# A nanobody against arsenate reductase, edit by edit

The surface this nanobody covers on arsenate reductase from Pseudomonadota is mostly helical, with leucines set among acidic side chains and a histidine on an adjoining loop. The structures and outcomes described here are all model-based predictions, and none has been checked by experiment.

Target sequence: MPEIKIFHNPRCSKSRAALSLLEERGIAAEVVKYLDTPPDLSELKDIFNKLGLASARGMMRVKDDLYKELGLDNPNLDNDALLRAIADHPALLERPIVLANGKAAVGRPLENIEAVL

Starting nanobody sequence: QVQLQESGGGLVQAGGSLRLSCAASGRISRGSAMGWFRQAPGKEREFVAAIYLSLGGTKYVDSVKGRFTISRDNSKNTVYLEMNSLKPEDTAVYYCGATRRSTYKISDPDSYDYWGQGTQVTVSS

Backbone model:
Amino acid sequence: MPEIKIFHNPRCSKSRAALSLLEERGIAAEVVKYLDTPPDLSELKDIFNKLGLASARGMMRVKDDLYKELGLDNPNLDNDALLRAIADHPALLERPIVLANGKAAVGRPLENIEAVL
Amino acid sequence: QVQLQESGGGLVQAGGSLRLSCAASGRISRGSAMGWFRQAPGKEREFVAAIYLSLGGTKYVDSVKGRFTISRDNSKNTVYLEMNSLKPEDTAVYYCGATRRSTYKISDPDSYDYWGQGTQVTVSS
């Protein structure tokens, strides 16, 4: 199995930049187009733990209209509720995310990815 | 394999109320939305209201805010549109729609994969 995985959206410039970084480094990564093949709740919990986040909001597109329409800014929502919302609505997932060496990074900024390679 | 059936339309005087129902047969994803659209003669189908099936978030067109309420029956795949303070300009065929998957654009009819046959609402002056 590949040791490196990228959760990728081809329509996102930062996601494309992250994929180009891996390719320029000669890194063979598994590319997951998460809008086509969405991660389930178990995978999202794994990403959350590997990112080391206090809040699942750190792996969400919190400025997106969908986030606002779903009322996800409610401070009473816990991390399990937020992760379930991503499972139900994959477009909420922040991108790019790289899993490498038992760690994860959100490529915003891109140099976060270099730190886990 | 989702079929939608609207009911509850009819003739009502201005200022009156109606409640529309949309029953879905088959399985709808947790990430889906259901919504109401309407079409008056000679006009394009327009968005009225929609509800996200996951968390119950709602969206309305401005012209119906404060008058219409969309809701969902937790025990059934049924969505309701409670229409109060009806006006003659609300006269239209009302269509229920459902998305197959999560979508960014629940007010865009092109995002909806399933449609009912429509129910007529006529508001007389």

Numbering runs sequentially along each chain, without an antibody numbering scheme. At the start, the binder's CDR2 loop lies across the target's L66, E69, L70, L72 and H89. CDR1 reaches the target's D88, while CDR3 meets R61, D64, H89 and A91. Every edit is made in the binder, on the best design so far.

## Round 1: G31F and Y104F

With G31F in CDR1 and Y104F in CDR3, the modelled interaction gets much weaker. Binder G31 only grazes the target's D88 and H89, while Y104 rests against D64 and A91 and hydrogen bonds to R61 and the A91 backbone. The variant cannot be placed reliably. Either the added ring at 31 or the missing hydroxyl at 104 could be responsible.

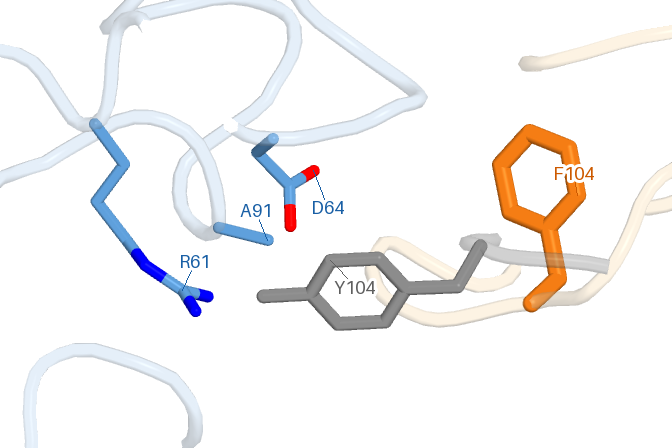
Y104F laid onto the earlier pose near R61, D64 and A91, with the old side chain gray, the new one orange and target residues blue. The close-ups each come from a single predicted structure, whose polar contacts are dashed; the description keeps to bonds found in a majority of the models.

## Round 2: Y52F

The predicted effect of Y52F in CDR2 is negative. The tyrosine lies against the target's L66, E69, L70 and H89 and hydrogen bonds to E69. Phenylalanine keeps the ring but yields no dependable pose, suggesting that the hydroxyl helps position this loop.

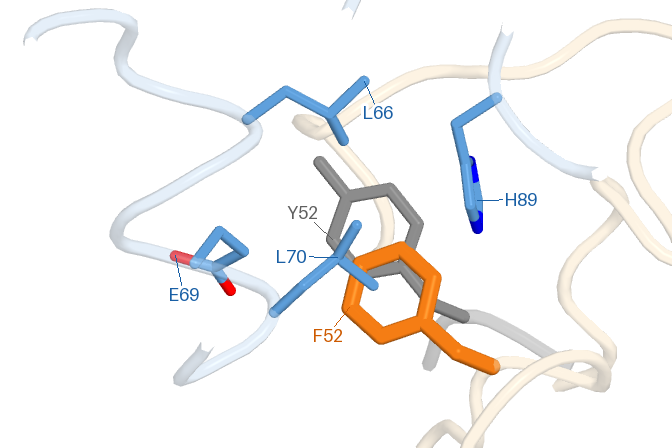
Y52F beside target residues L66, E69, L70 and H89.

## Round 3: R30T and S102T

Together, R30T in CDR1 and S102T in CDR3 are predicted to be very damaging. Binder R30 forms a salt bridge with the target's D88, though it also sits near the like-charged R84. Binder S102 touches and hydrogen bonds to H89. Threonine removes the charge at 30 and adds a branch at 102, and the uncertain pose leaves their effects inseparable.

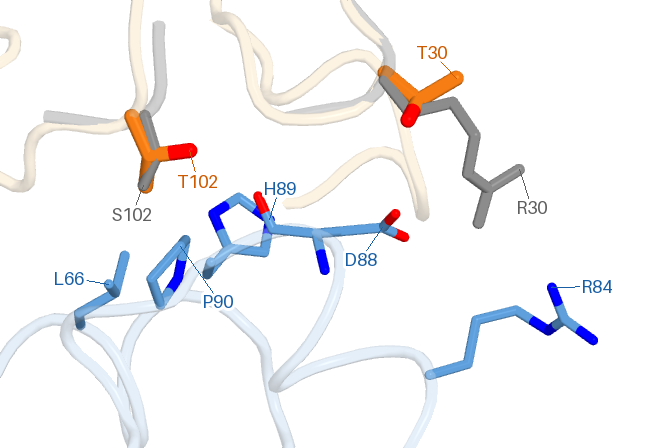
R30T and S102T laid onto the earlier pose, with target L66, R84, D88, H89 and P90.

## Round 4: S54P

The S54P variant, edited in CDR2, is predicted to bind far worse. The serine nestles against the target's D88 and H89 and hydrogen bonds to H89. Proline has no hydrogen bond donor and constrains the backbone, and either property might explain why the model finds no convincing placement.

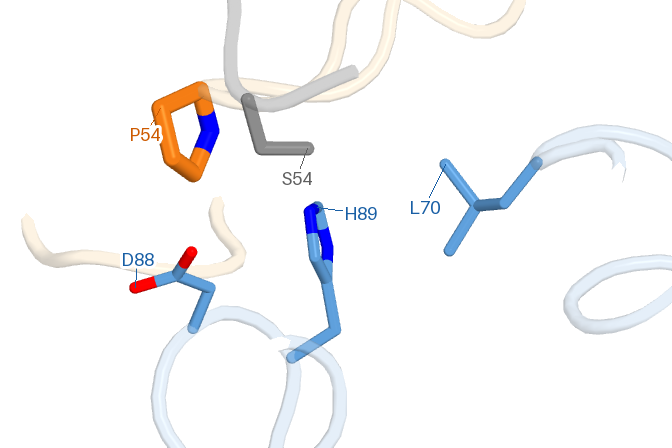
S54P near target residues L70, D88 and H89.

## Round 5: Y104S

Y104S is predicted to be advantageous, and it becomes part of the best design so far. The tyrosine's contacts with the target's R61, D64 and A91 disappear, hydrogen bonds included, and the serine rests against L66 instead. That exchange does not itself explain the gain. Perhaps serine lets CDR3 settle more comfortably against the helix.

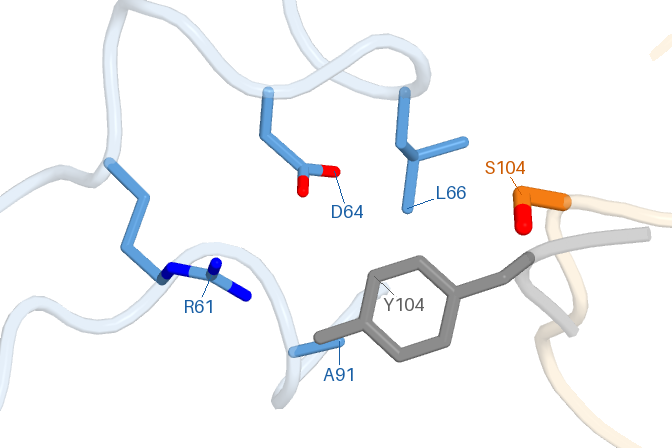
Y104S with target residues R61, D64, L66 and A91.

## Round 6: S102F and D113A

Combining the CDR3 edits S102F and D113A has a strongly negative predicted effect. Phenylalanine cannot reproduce the hydrogen bond from binder S102 to the target's H89. Binder D113 has no lasting contact with the target, although it could influence the loop's shape. With no trustworthy pose, this pair alone cannot show which edit matters.

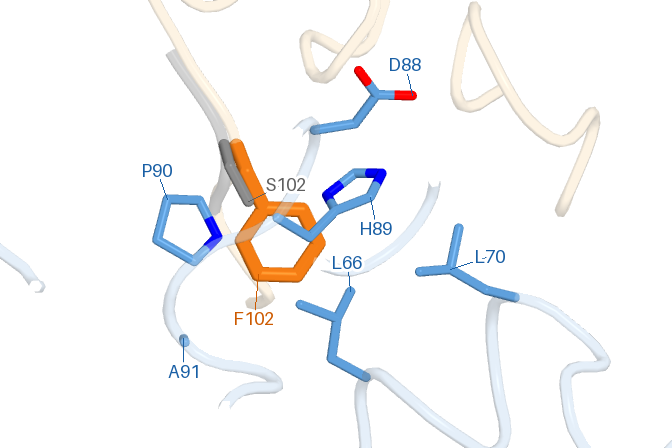
S102F laid onto the earlier pose among target L66, L70, D88, H89, P90 and A91.

## Round 7: S102F

S102F on its own also makes the modelled interaction much weaker. Again the binder has no settled placement, so this edit is sufficient for a large loss without D113A. A bulky nonpolar ring probably fits poorly where serine hydrogen bonds to the target's H89.

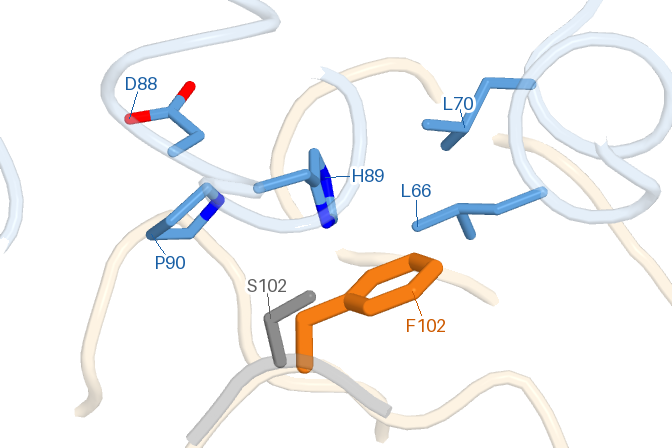
S102F laid onto the earlier pose near target L66, L70, D88, H89 and P90.

## Round 8: Y52F

Y52F, now in a binder carrying S104, is far inferior by the score. Here the tyrosine contacts the target's L66, E69 and L70 and still hydrogen bonds to E69. Removing its hydroxyl leaves the pose unresolved in this background too, which strengthens the case that the ring alone is not enough.

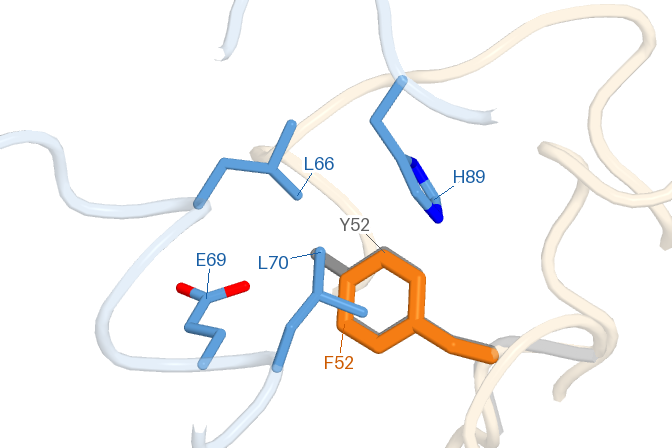
Y52F shown with target residues L66, E69, L70 and H89.

## Round 9: G31S and Y52V

The variant with G31S and Y52V is predicted to bind much worse. Valine lacks both the broad ring that covers the target's L66 and L70 and the hydroxyl that reaches E69. Serine adds a side chain where binder G31 skims D88 and H89. No reliable pose emerges, and although the lost tyrosine is a plausible cause, neither edit is isolated.

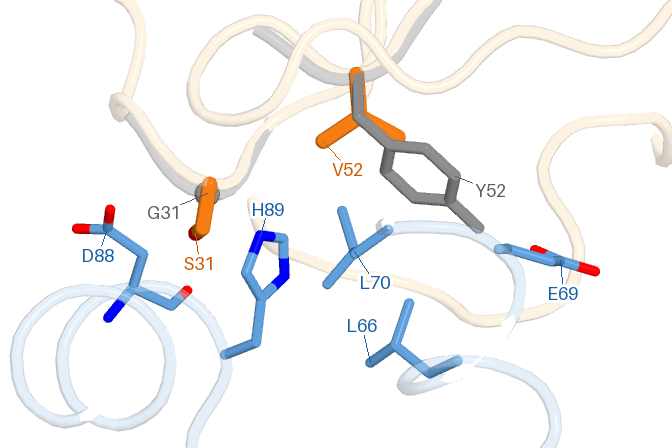
G31S and Y52V laid onto the earlier pose, with target L66, E69, L70, D88 and H89.

## Round 10: G31L and S104E

G31L paired with S104E is predicted to be highly damaging. Leucine adds bulk near the target's D88 and H89. Glutamate replaces the serine touching L66 and brings a negative charge toward the acidic D64, D65 and E69. Crowding and repulsion are both possible, but the model cannot position the variant well enough to distinguish them.

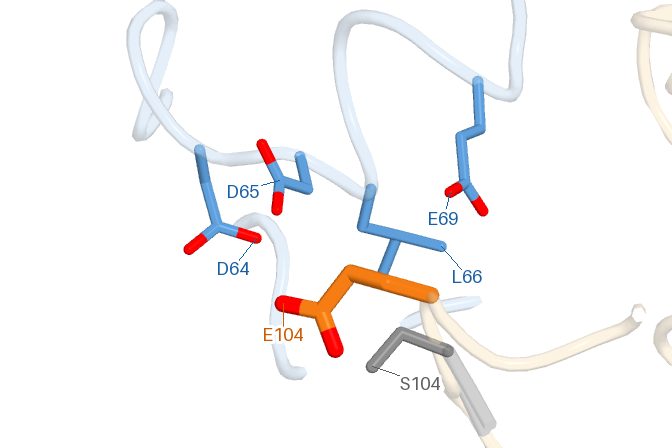
S104E near target residues D64, D65, L66 and E69.

## Round 11: S104L

For S104L alone, the predicted effect is strongly negative. Leucine might seem a natural partner for the target's L66, which the serine touches, yet it gives no credible pose. Size cannot be the whole reason, since tyrosine is accommodated in the starting design. A branched, nonpolar side chain may suit the acidic surroundings poorly.

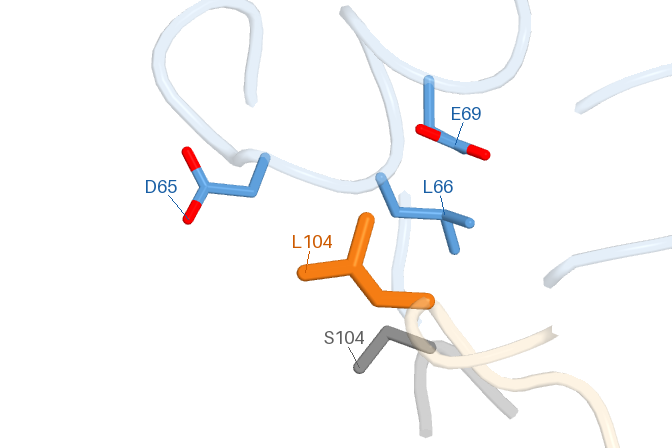
S104L beside target residues D65, L66 and E69.

## Round 12: S102L

With S102L, the modelled interaction weakens sharply. Like phenylalanine, leucine is larger than serine and its side chain cannot hydrogen bond to the target's H89. The placement is again uncertain. Taken together, the two edits suggest that this position needs a compact, polar group.

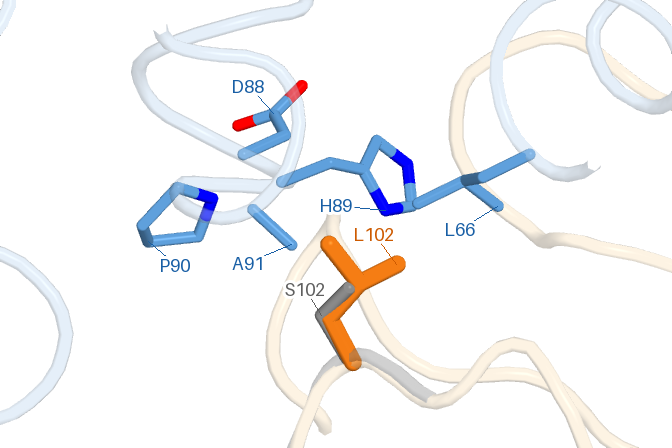
S102L laid onto the earlier pose among target L66, D88, H89, P90 and A91.

## Round 13: S102N and T103S

S102N with T103S in CDR3 is inferior by the score. The asparagine gives up serine's contacts with the target's H89, instead touching P90 and hydrogen bonding to the L35 backbone. Position 103 loses its faint contact with L66. Elsewhere, binder Y52 gains contact with H89 while binder L55 leaves L72. Polarity at 102 may help only if it engages H89, though T103S could share the blame.

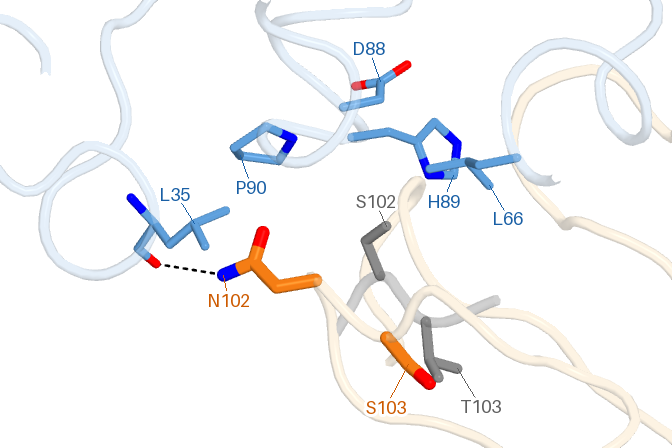
S102N and T103S with target residues L35, L66, D88, H89 and P90.

## Round 14: Y52V and K59Q

A binder carrying the CDR2 edits Y52V and K59Q is predicted to bind far worse. Both alter partners of the target's E69: valine cannot make the tyrosine's hydrogen bond, and neutral glutamine cannot make the lysine's salt bridge. The ring covering L66 and L70 goes too. The pose is undetermined, and the cost of K59Q alone remains unknown.

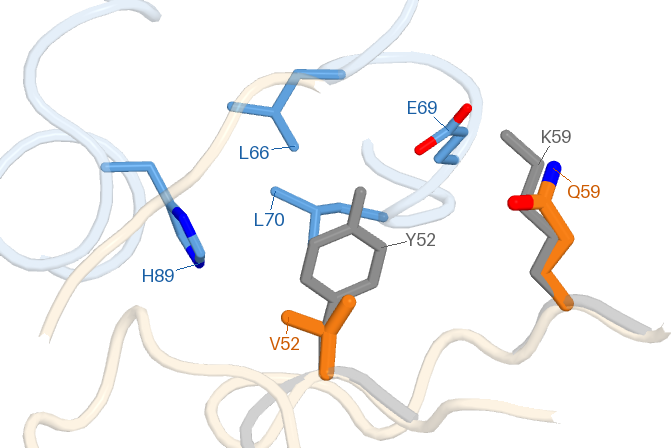
Y52V and K59Q laid onto the earlier pose near target L66, E69, L70 and H89.

## Round 15: S54R

S54R has a large negative predicted effect. Arginine could in principle pair with the target's D88, but the model offers no believable arrangement. The serine touches D88 and hydrogen bonds to H89 at short range. Considered alongside proline, this suggests that the site favors a small hydrogen-bonding side chain.

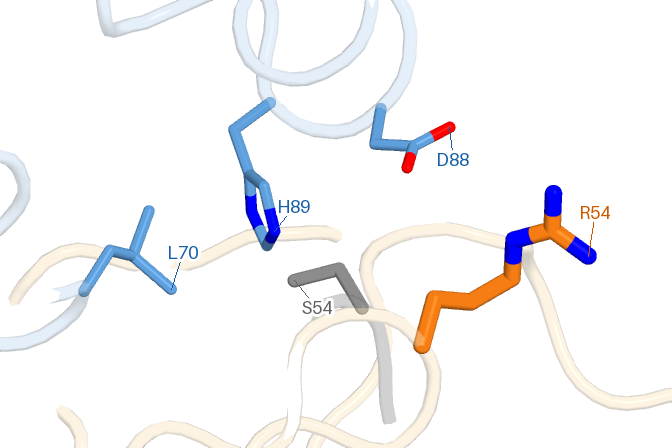
S54R beside target residues L70, D88 and H89.

## Round 16: G57S and S102D

With G57S in CDR2 and S102D in CDR3, the modelled interaction gets stronger, and both edits join the best design so far. Binder G57 only brushes the target's E69, whereas S57 rests on L70. The aspartate at 102 keeps serine's contact and hydrogen bond with H89, reaches L66 and A91, and adds a hydrogen bond to the A91 backbone. A short carboxylate may be well suited to accepting bonds from both partners.

Nearby, binder R101 now touches the target's P90 and hydrogen bonds to the L35 backbone, and binder S104 meets D65. Binder Y52 loses its hydrogen bond to E69, so that bond appears dispensable in this setting. Neither edit is tried alone, so the credit belongs to the pair.

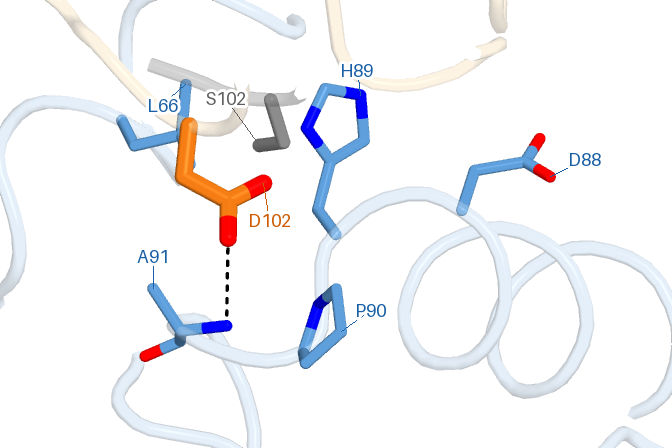
S102D among target residues L66, D88, H89, P90 and A91.

## Round 17: K59Y

K59Y is predicted to be severely damaging. By now the lysine makes only glancing contact with the target's E69, yet tyrosine leaves the binder without a well-defined pose. So faint a contact does not explain the loss. The positive charge may still help near this acidic helix, or the ring may not fit.

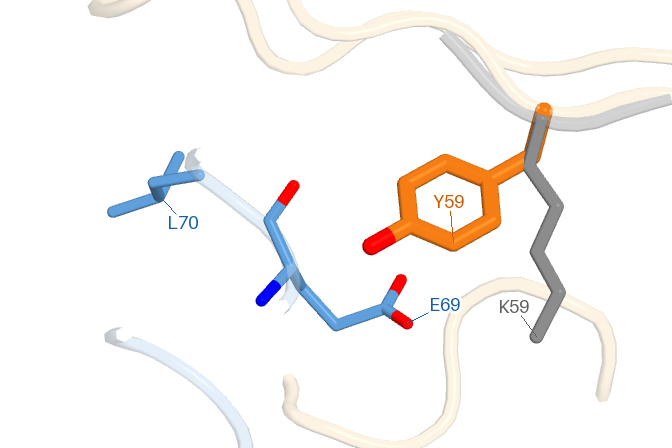
K59Y laid onto the earlier pose near target E69 and L70.

## The final design

The best design overall is the one from round 16, carrying G57S, S102D and Y104S. It is predicted to bind far better than the starting nanobody, with moderate confidence in the modelled interface.

Final nanobody sequence: QVQLQESGGGLVQAGGSLRLSCAASGRISRGSAMGWFRQAPGKEREFVAAIYLSLGSTKYVDSVKGRFTISRDNSKNTVYLEMNSLKPEDTAVYYCGATRRDTSKISDPDSYDYWGQGTQVTVSS

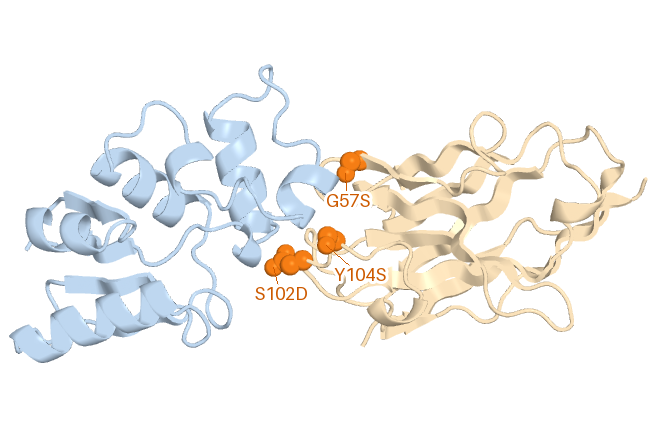
The final complex, with the target pale blue, the binder pale orange and side chains that differ from the start as orange spheres.

## What this target wants from a binder

The predictions favor compact, polar side chains around the target's H89. Binder S54 and D102 both hydrogen bond to it, and D102 also engages the A91 backbone, with binder R101 reaching L35 and P90 alongside. Avoid proline or arginine at 54 and phenylalanine or leucine at 102.

Over the target's L66, E69 and L70, they favor tyrosine at binder position 52, where even phenylalanine fares worse. Binder L55 covers L72, and S57 touches L70. At 104, beside the target's D65 and L66, serine is preferred to tyrosine or leucine, and at 59 lysine is preferred to tyrosine.

The target's D88 forms a salt bridge with binder R30 and a backbone hydrogen bond with binder G31. Keeping both is the cautious choice, although they are only ever edited alongside other positions. Above all, the predictions favor a close polar fit at H89 next to a tyrosine on the leucine patch, and they discourage adding nonpolar bulk to the CDR3 serines.